The target was TusA, a sulfur carrier protein from Enterobacterales; the sequence used may be one domain of it.

Target sequence: MILNLIGLRCPEPIMVIRKTIRNIKKNEKILVLSDDPATKRDIPNFCYFMEHQLLKHEITIKPYRFLLKKGL

Starting binder, a nanobody numbered sequentially along the chain shown: QVQLQESGGGLVQPGGSLTLSCAASGYTSSIQAMGWFRQAPGKENEGVAAILTKFGITTYADSVKGRFTISRDNAKDTVYLRMNSLKPEDTAIYYCASSKVFTRAAEYYDYWGQGTQVTVSS

Structure prediction before any mutation:
């Protein structure tokens, strides 16, 4: 699924991603779009600490793109 | 093409309640988010609330948290704004809008309704 969060600012992007991941099954993927600079650190950290996979990310030009896979 | 029609505006006393409705029609499968915006004379357009149509995740402006609730009826492609504890500063034209982006920022909304007036005064 695509989760387009362009225009949201910290802490809202992570809050929305957390709620979305609760509603999907293990191994399902989310493509996140964002233009909040905080997500460059916050999304990788969220994936690491919550044991989800960050399969790909593209942060050199807006919108930032993060491909997540639900682990737990 | 998406068409949006607001209803439910009116005159209400301070402390009162009002529920706005927004009916969506046309190519509604393209909608990822719906939002309510308001504009008072001489003020900028303010994003009041938005709902992500998948999973029903919501966001609110700080000025309305705890007083306003956005909700959606998937069967009718209808979004509601329940407004409680209304104040004179809530007086504005309220607009419904739809987007592919889940945000309260108006510039990301593609389709807009015509607006419904809400007036809060004694």
């Amino acid at each position: 699924m695509i989760l387009n969060l362009i225009g949201l600012r910290c802490p809202e992007p992570i809050m929305v991603i957390r709620k979305t991941i609760r509603n999907i099954k293990k191994n399902e993927k989310i493509l996140v779009l964002s233009d909040d600079p905080a997500t460059k650190r916050d999304i990788p950290n969220f994936c690491y600490f919550m044991e989800h996979q960050l399969l790909k990310h593209e942060i050199t030009i807006k919108p930032y793109r993060f491909l997540l896979k639900k682990g737990l | 093409q998406v068409q949006l029609q607001e209803s439910g505006g009116g005159l209400v006393q301070p402390g009162g309640s009002l529920t706005l409705s927004c009916a969506a029609s046309g190519y509604t499968s393209s909608i990822q988010a719906m939002g309510w915006f308001r504009q008072a004379p001489g003020k900028e357009n303010e994003g009041v609330a938005a709902i992500l149509t998948k999973f029903g995740i919501t966001t609110y402006a700080d000025s309305v948290k705890g007083r306003f609730t956005i909700s959606r009826d998937n069967a009718k492609d209808t979004v509601y704004l329940r407004m409680n504890s209304l104040k004179p500063e809530d007086t504005a034209i309220y607009y419904c809008a739809s987007s592919k982006v889940f945000t309260r920022a108006a510039e990301y909304y593609d389709y807009w309704g015509q607006g419904t007036q809400v007036t809060v005064s004694s």

Structures and outcomes here are all computed: a model's scoring of each predicted interface, not a laboratory measurement, decided whether a variant counted as better or worse.

The first variant carried two edits in the binder's CDR3 loop, R104F and Y108E. In the baseline, here the starting design, R104 formed a salt bridge with the target's E12, and Y108 lay against the target's I6. Predicted affinity decreased, and the baseline was kept. Neither new side chain could be placed reliably. Phenylalanine has no charge to pair with E12, and glutamate is a poor match for greasy I6, but the pair could not show which edit did the harm.

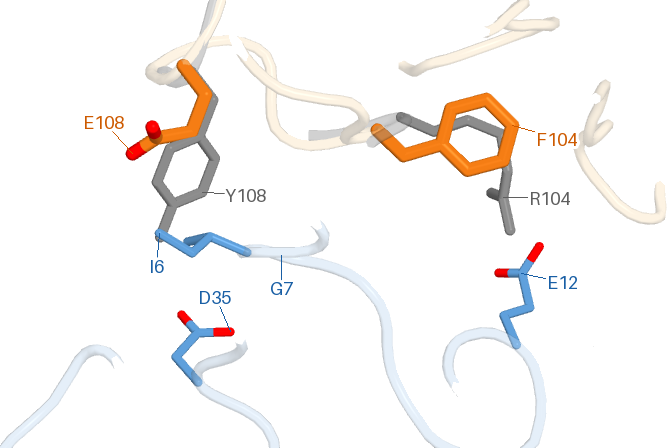
R104F and Y108E laid onto the baseline pose, with old side chains in gray, new ones in orange and the target's I6, G7, E12 and D35 in blue. Here and below, any dashes link polar atoms that lie close in one sampled model; the description keeps to bonds found in a majority of the models.

The second variant moved to the binder's CDR2 with L52V and K54R. L52 had rested on the target's L3, while K54 made only slight contact with the target's M1. With both edits in place, predicted affinity decreased, so neither was carried forward. The model offered no dependable position for V52 or R54. Valine is smaller than leucine and may have covered L3 less well, though K54R could have contributed.

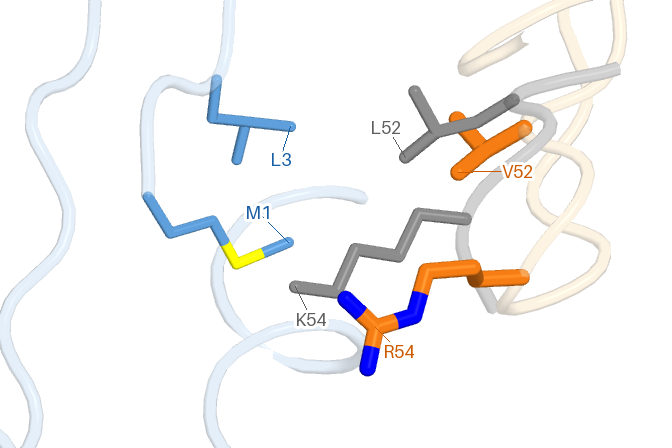
L52V and K54R beside the target's M1 and L3.

Y108T tested CDR3 position 108 alone. The binder's Y108 still sat against the target's I6 in the baseline. Predicted affinity decreased and the tyrosine stayed. T108 had no trustworthy placement. Threonine is much smaller than tyrosine and has no aromatic ring, so it probably offered I6 too little surface.

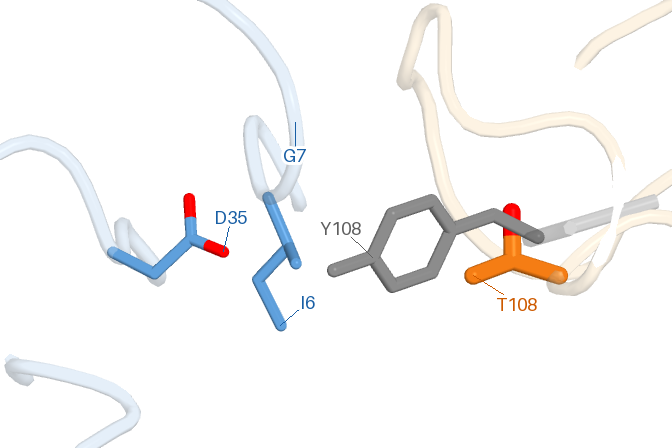
Y108T laid onto the baseline pose, near the target's I6, G7 and D35.

Y108E then appeared without a partner, again replacing the binder tyrosine that touched the target's I6. Predicted affinity decreased here too, and the baseline did not change. The contacts of E108 were not resolved with any confidence. A negative charge likely suited the hydrophobic I6 poorly. This edit was therefore unfavorable by itself in the predictions, which left the share of R104F in the first variant unknown.

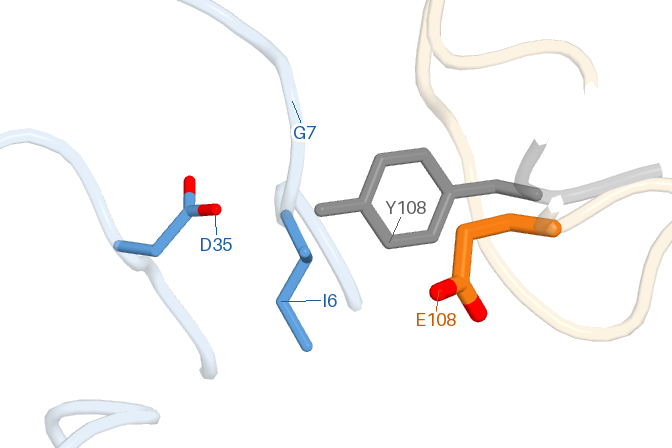
Y108E laid onto the baseline pose, near the target's I6, G7 and D35.

The next variant joined L52F in CDR2 to T103K in CDR3. On the binder, L52 covered the target's L3 and T103 lay against the target's G7. Predicted affinity decreased, and both original residues were retained. Neither F52 nor K103 settled into a pose the model trusted. Both replacements are considerably larger than what they replaced, so crowding is a possible reason, but the two effects could not be separated.

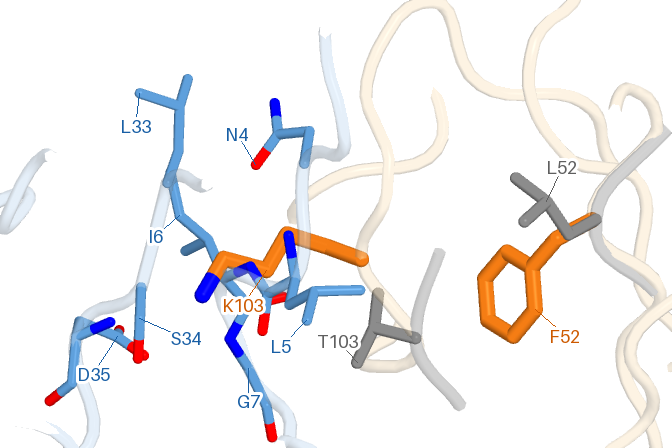
L52F and T103K laid onto the baseline pose, with the target's N4, L5, I6, G7, L33, S34 and D35.

F102L changed a central CDR3 residue of the binder. F102 had a backbone-to-backbone hydrogen bond with the target's N4, and its side chain nestled among the target's L5, L8 and V16. Predicted affinity decreased, so F102 remained. No reliable contacts were found for L102. Leucine is still hydrophobic, but it is smaller and lacks the aromatic ring, which probably left this greasy patch less well filled.

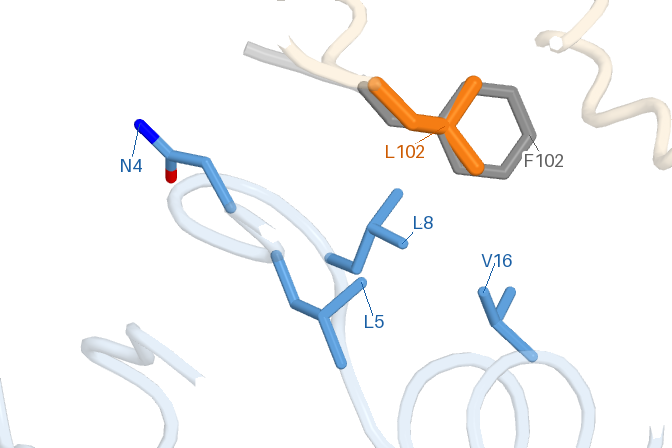
F102L beside the target's L5, L8 and V16, with N4 also drawn.

F55N replaced an aromatic residue in the binder's CDR2. F55 had spread across the target's M1, T20, N23 and I24. Predicted affinity decreased, and the phenylalanine was kept. The model could not fix N55 in a definite position. Asparagine is small and polar, so it likely gave up much of the hydrophobic contact with M1 and I24.

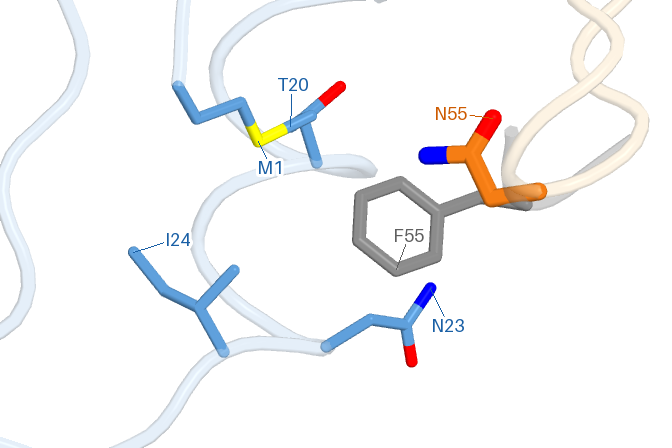
F55N beside the target's M1, T20, N23 and I24.

Y108V returned to CDR3, with a hydrophobic residue in place of the binder tyrosine resting on the target's I6. Once more predicted affinity decreased, and the baseline stood. V108 had no well-defined contacts. Since valine is greasy yet much smaller, hydrophobicity alone was apparently not enough at this position; the breadth of the tyrosine probably mattered as well.

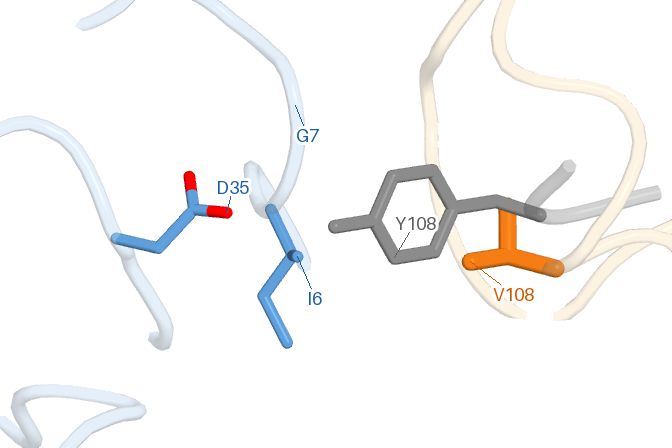
Y108V near the target's I6, G7 and D35.

Another paired variant combined F55S in CDR2 with V101I in CDR3. The binder's F55 covered the target's M1, T20, N23 and I24, and its V101 touched the target's N4 and I6. Predicted affinity decreased, and neither edit was adopted. Both new residues lacked a dependable pose. Serine is small and polar, so loss of the aromatic surface is a likely cause, but any effect of V101I was hidden within the pair.

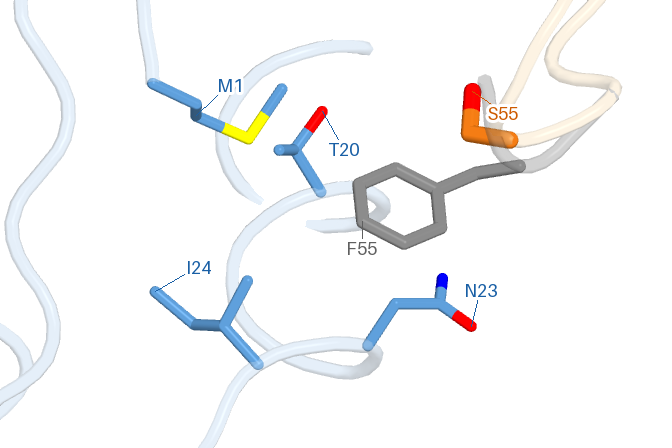
F55S laid onto the baseline pose, with the target's M1, T20, N23 and I24.

L52I in CDR2 was then paired with A105L in CDR3. The binder's L52 sat on the target's L3, while A105 had no lasting contact with the target. Predicted affinity increased, and both edits entered the baseline. I52 now rested on the target's M1, and L105 reached the target's I6. Elsewhere in the binder, F102 gained a backbone-to-backbone hydrogen bond with I2 and Y108 gained a hydrogen bond to N4, while I57 lost its contact with V16. The new hydrophobic contact from L105 is a plausible source of the gain, but the edits were never tested apart.

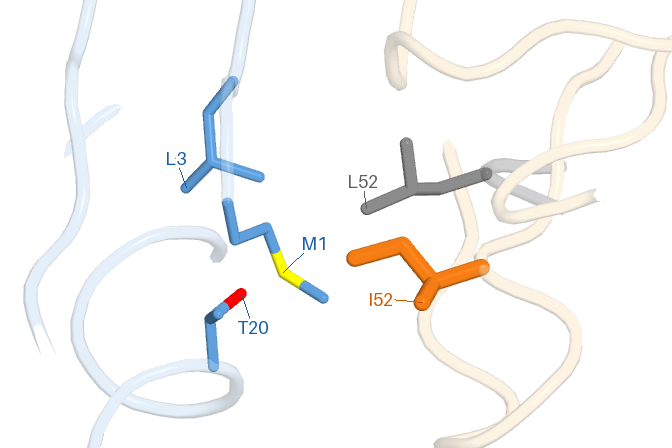
L52I beside the target's M1, L3 and T20.

T58L was made on this updated baseline. T58, in the binder's CDR2, had no steady contact with the target. Predicted affinity decreased greatly, and T58 was restored. L58 had no pose worth relying on. The contacts do not explain so large a drop, since the original residue was not seen holding the target.

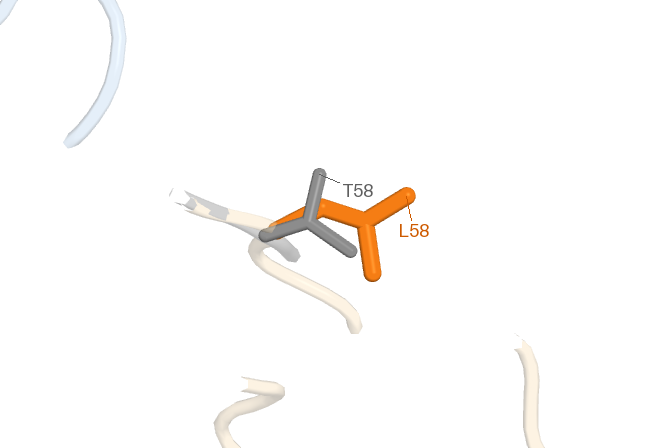
T58L laid onto the baseline pose, with no target residue close enough to be drawn.

I57V trimmed a nearby CDR2 side chain. The binder's I57 lay against the target's K19 and T20. Predicted affinity increased, and V57 joined I52 and L105 in the baseline. V57 kept its contact with K19, while the binder's F55 picked up contact with T20. Valine is slightly smaller than isoleucine, so the trim may have let the neighboring phenylalanine take over at T20.

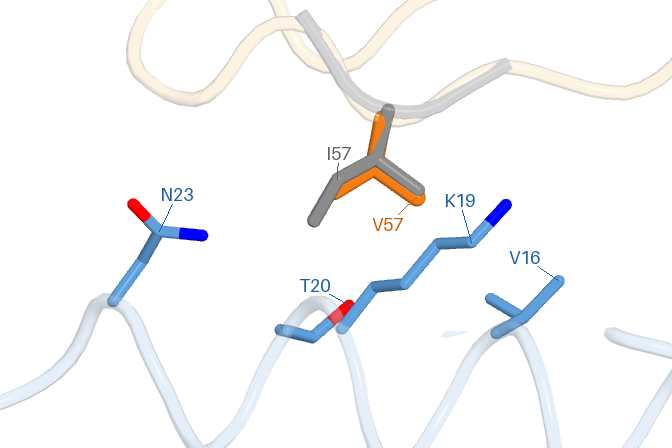
I57V beside the target's V16, K19, T20 and N23.

R104Y revisited CDR3. By this stage the binder's R104 was no longer listed in a salt bridge with E12 and only grazed the target's L8. Predicted affinity decreased greatly, and the arginine was kept. Y104 could not be positioned with confidence. The edit removed a positive charge, but the slight contact seen beforehand does not account for the size of the loss.

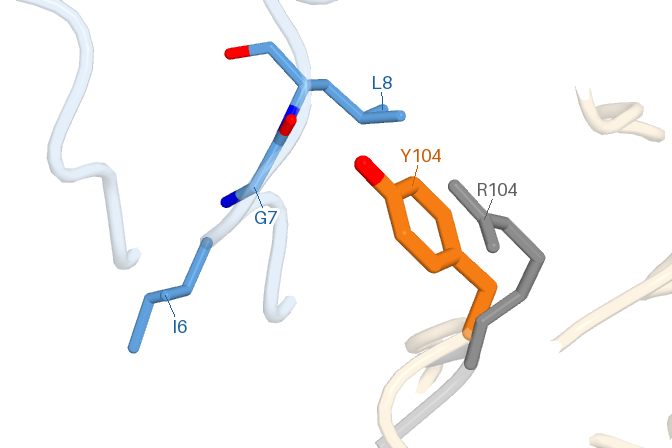
R104Y beside the target's I6, G7 and L8.

V101L enlarged a CDR3 side chain that, in the current baseline, rested on the target's I2. Predicted affinity decreased greatly, so V101 stayed. No firm contacts emerged for L101. Leucine is only a little larger and equally greasy; a poor fit is possible, but the contacts themselves do not show why the effect was so strong.

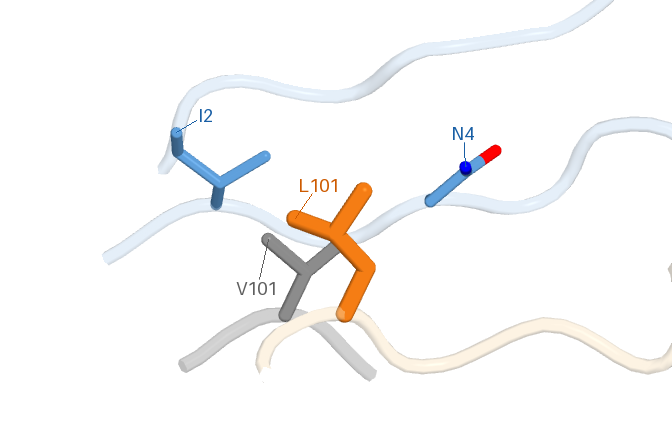
V101L beside the target's I2 and N4.

F55V and Y108F came together in one variant. The binder's F55 covered the target's M1, T20, N23 and I24, and its Y108 both touched N4 and hydrogen-bonded to it. Predicted affinity decreased greatly, leaving both aromatic residues as they were. Neither replacement had a dependable pose. Valine lacks the breadth of phenylalanine, and phenylalanine lacks the hydroxyl of tyrosine, so either edit could have contributed.

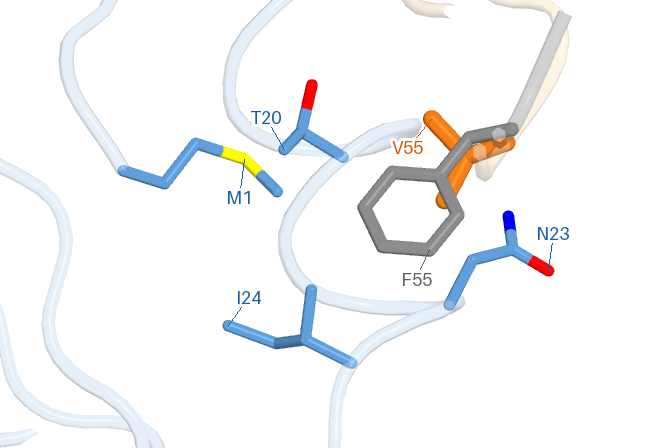
F55V beside the target's M1, T20, N23 and I24.

T59I in CDR2 was combined with T103F in CDR3. The binder's T59 hydrogen-bonded to the target's E12, and T103 sat against the target's N4. Predicted affinity decreased greatly, and both threonines were retained. The model gave no clear placement for either new side chain. Isoleucine cannot hydrogen-bond through its side chain, so the link to E12 was probably lost, though T103F may also have done damage.

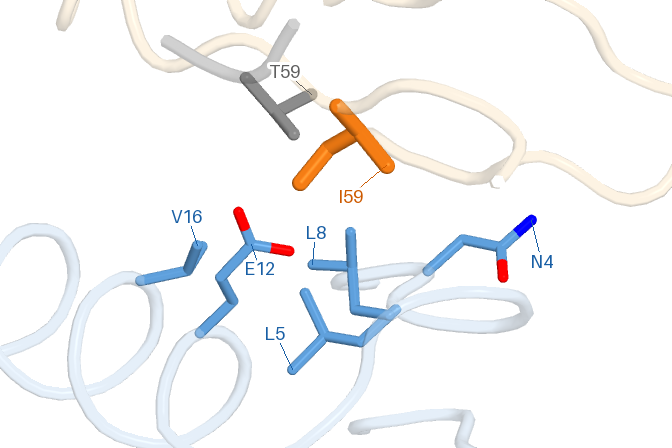
T59I beside the target's E12, with N4, L5, L8 and V16 also drawn.

I52R altered the CDR2 isoleucine adopted earlier. In the current baseline, the binder's I52 brushed lightly against the target's M1, L3 and T20. Predicted affinity decreased greatly, and I52 was kept. R52 had no settled position. A long, charged side chain was likely a poor match for hydrophobic M1 and L3.

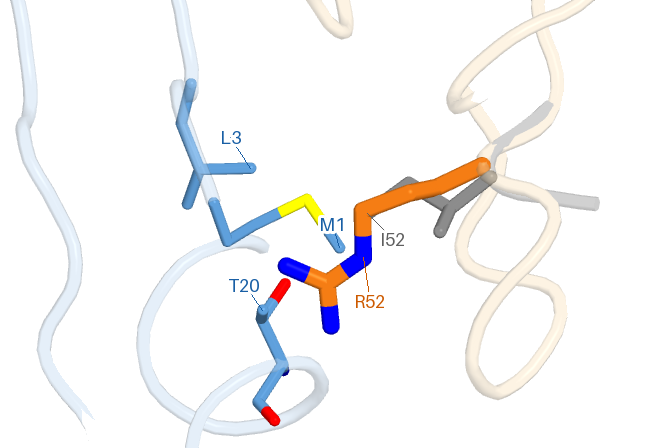
I52R laid onto the baseline pose, with the target's M1, L3 and T20.

V101E put an acidic residue at the CDR3 position where the binder's V101 rested on the target's I2. Predicted affinity increased, and E101 was carried into the baseline. The new residue kept the contact with I2 and added a hydrogen bond to the target's N4. That polar link, which valine's side chain could not make, is the likely reason for the gain.

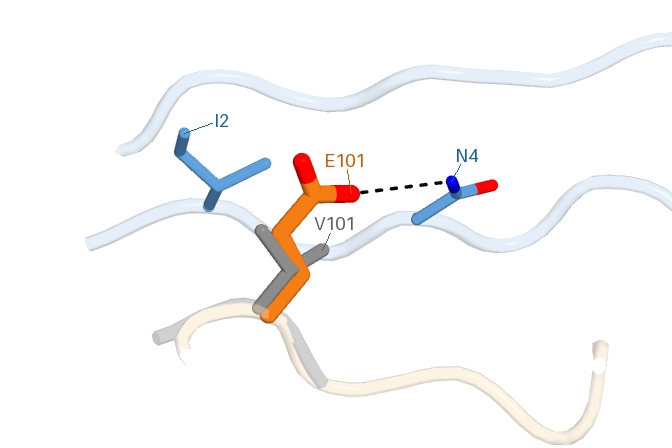
V101E beside the target's I2 and N4.

The overall best design was this baseline, carrying L52I, I57V, V101E and A105L. Its predicted affinity was greatly increased over the starting design, although the model was only moderately confident in the interface.

Final binder sequence: QVQLQESGGGLVQPGGSLTLSCAASGYTSSIQAMGWFRQAPGKENEGVAAIITKFGVTTYADSVKGRFTISRDNAKDTVYLRMNSLKPEDTAIYYCASSKEFTRLAEYYDYWGQGTQVTVSS

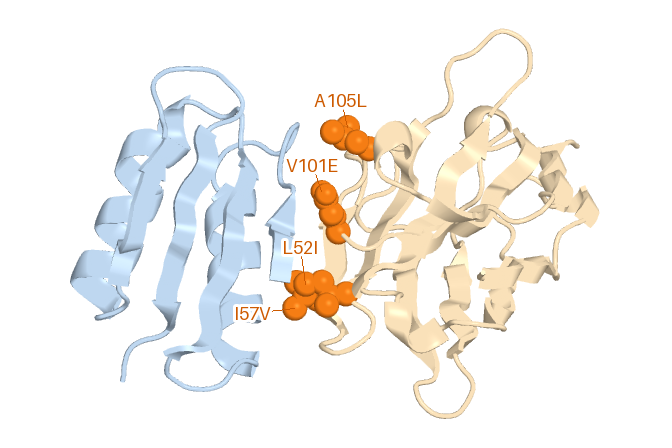
The whole final complex, with the target in pale blue, the binder in pale orange and the side chains that differ from the start as orange spheres.

Taken together, the predictions favor a binder that covers TusA's hydrophobic surface with well-fitted side chains and adds polar links at N4 and E12. In CDR2, position 55 wants a broad aromatic residue over the target's M1, T20, N23 and I24; asparagine alone was unfavorable, as were serine and valine in paired variants. Position 52 favors isoleucine near M1, though its benefit came alongside A105L. Arginine should be avoided there, while valine and phenylalanine remain doubtful because each was tested with another edit. At position 57, valine against K19 was preferred to isoleucine. T59 is best kept for its hydrogen bond to E12, with the caution that its only replacement came with T103F. K65, in the framework and never edited, formed a salt bridge with E12 in the final model.

In CDR3, F102 should stay: its ring fills the area around L3, L5 and V16, while its backbone bonds to I2 and N4. Position 101 favors glutamate, which can touch I2 and hydrogen-bond to N4; leucine was strongly unfavorable, and isoleucine was tried only in a pair. Leucine at 105 offers a hydrophobic contact with I6, again with credit shared with L52I. T103 rests on N4, and the larger lysine and phenylalanine appeared only in unfavorable pairs.

Some positions call for caution without a clear contact to explain it. Y108 is best left alone, since glutamate, threonine and valine each lowered predicted affinity, even though it has no listed contact in the final model. R104 and T58 also seem worth keeping: R104Y and T58L were strongly unfavorable for reasons the contacts do not reveal.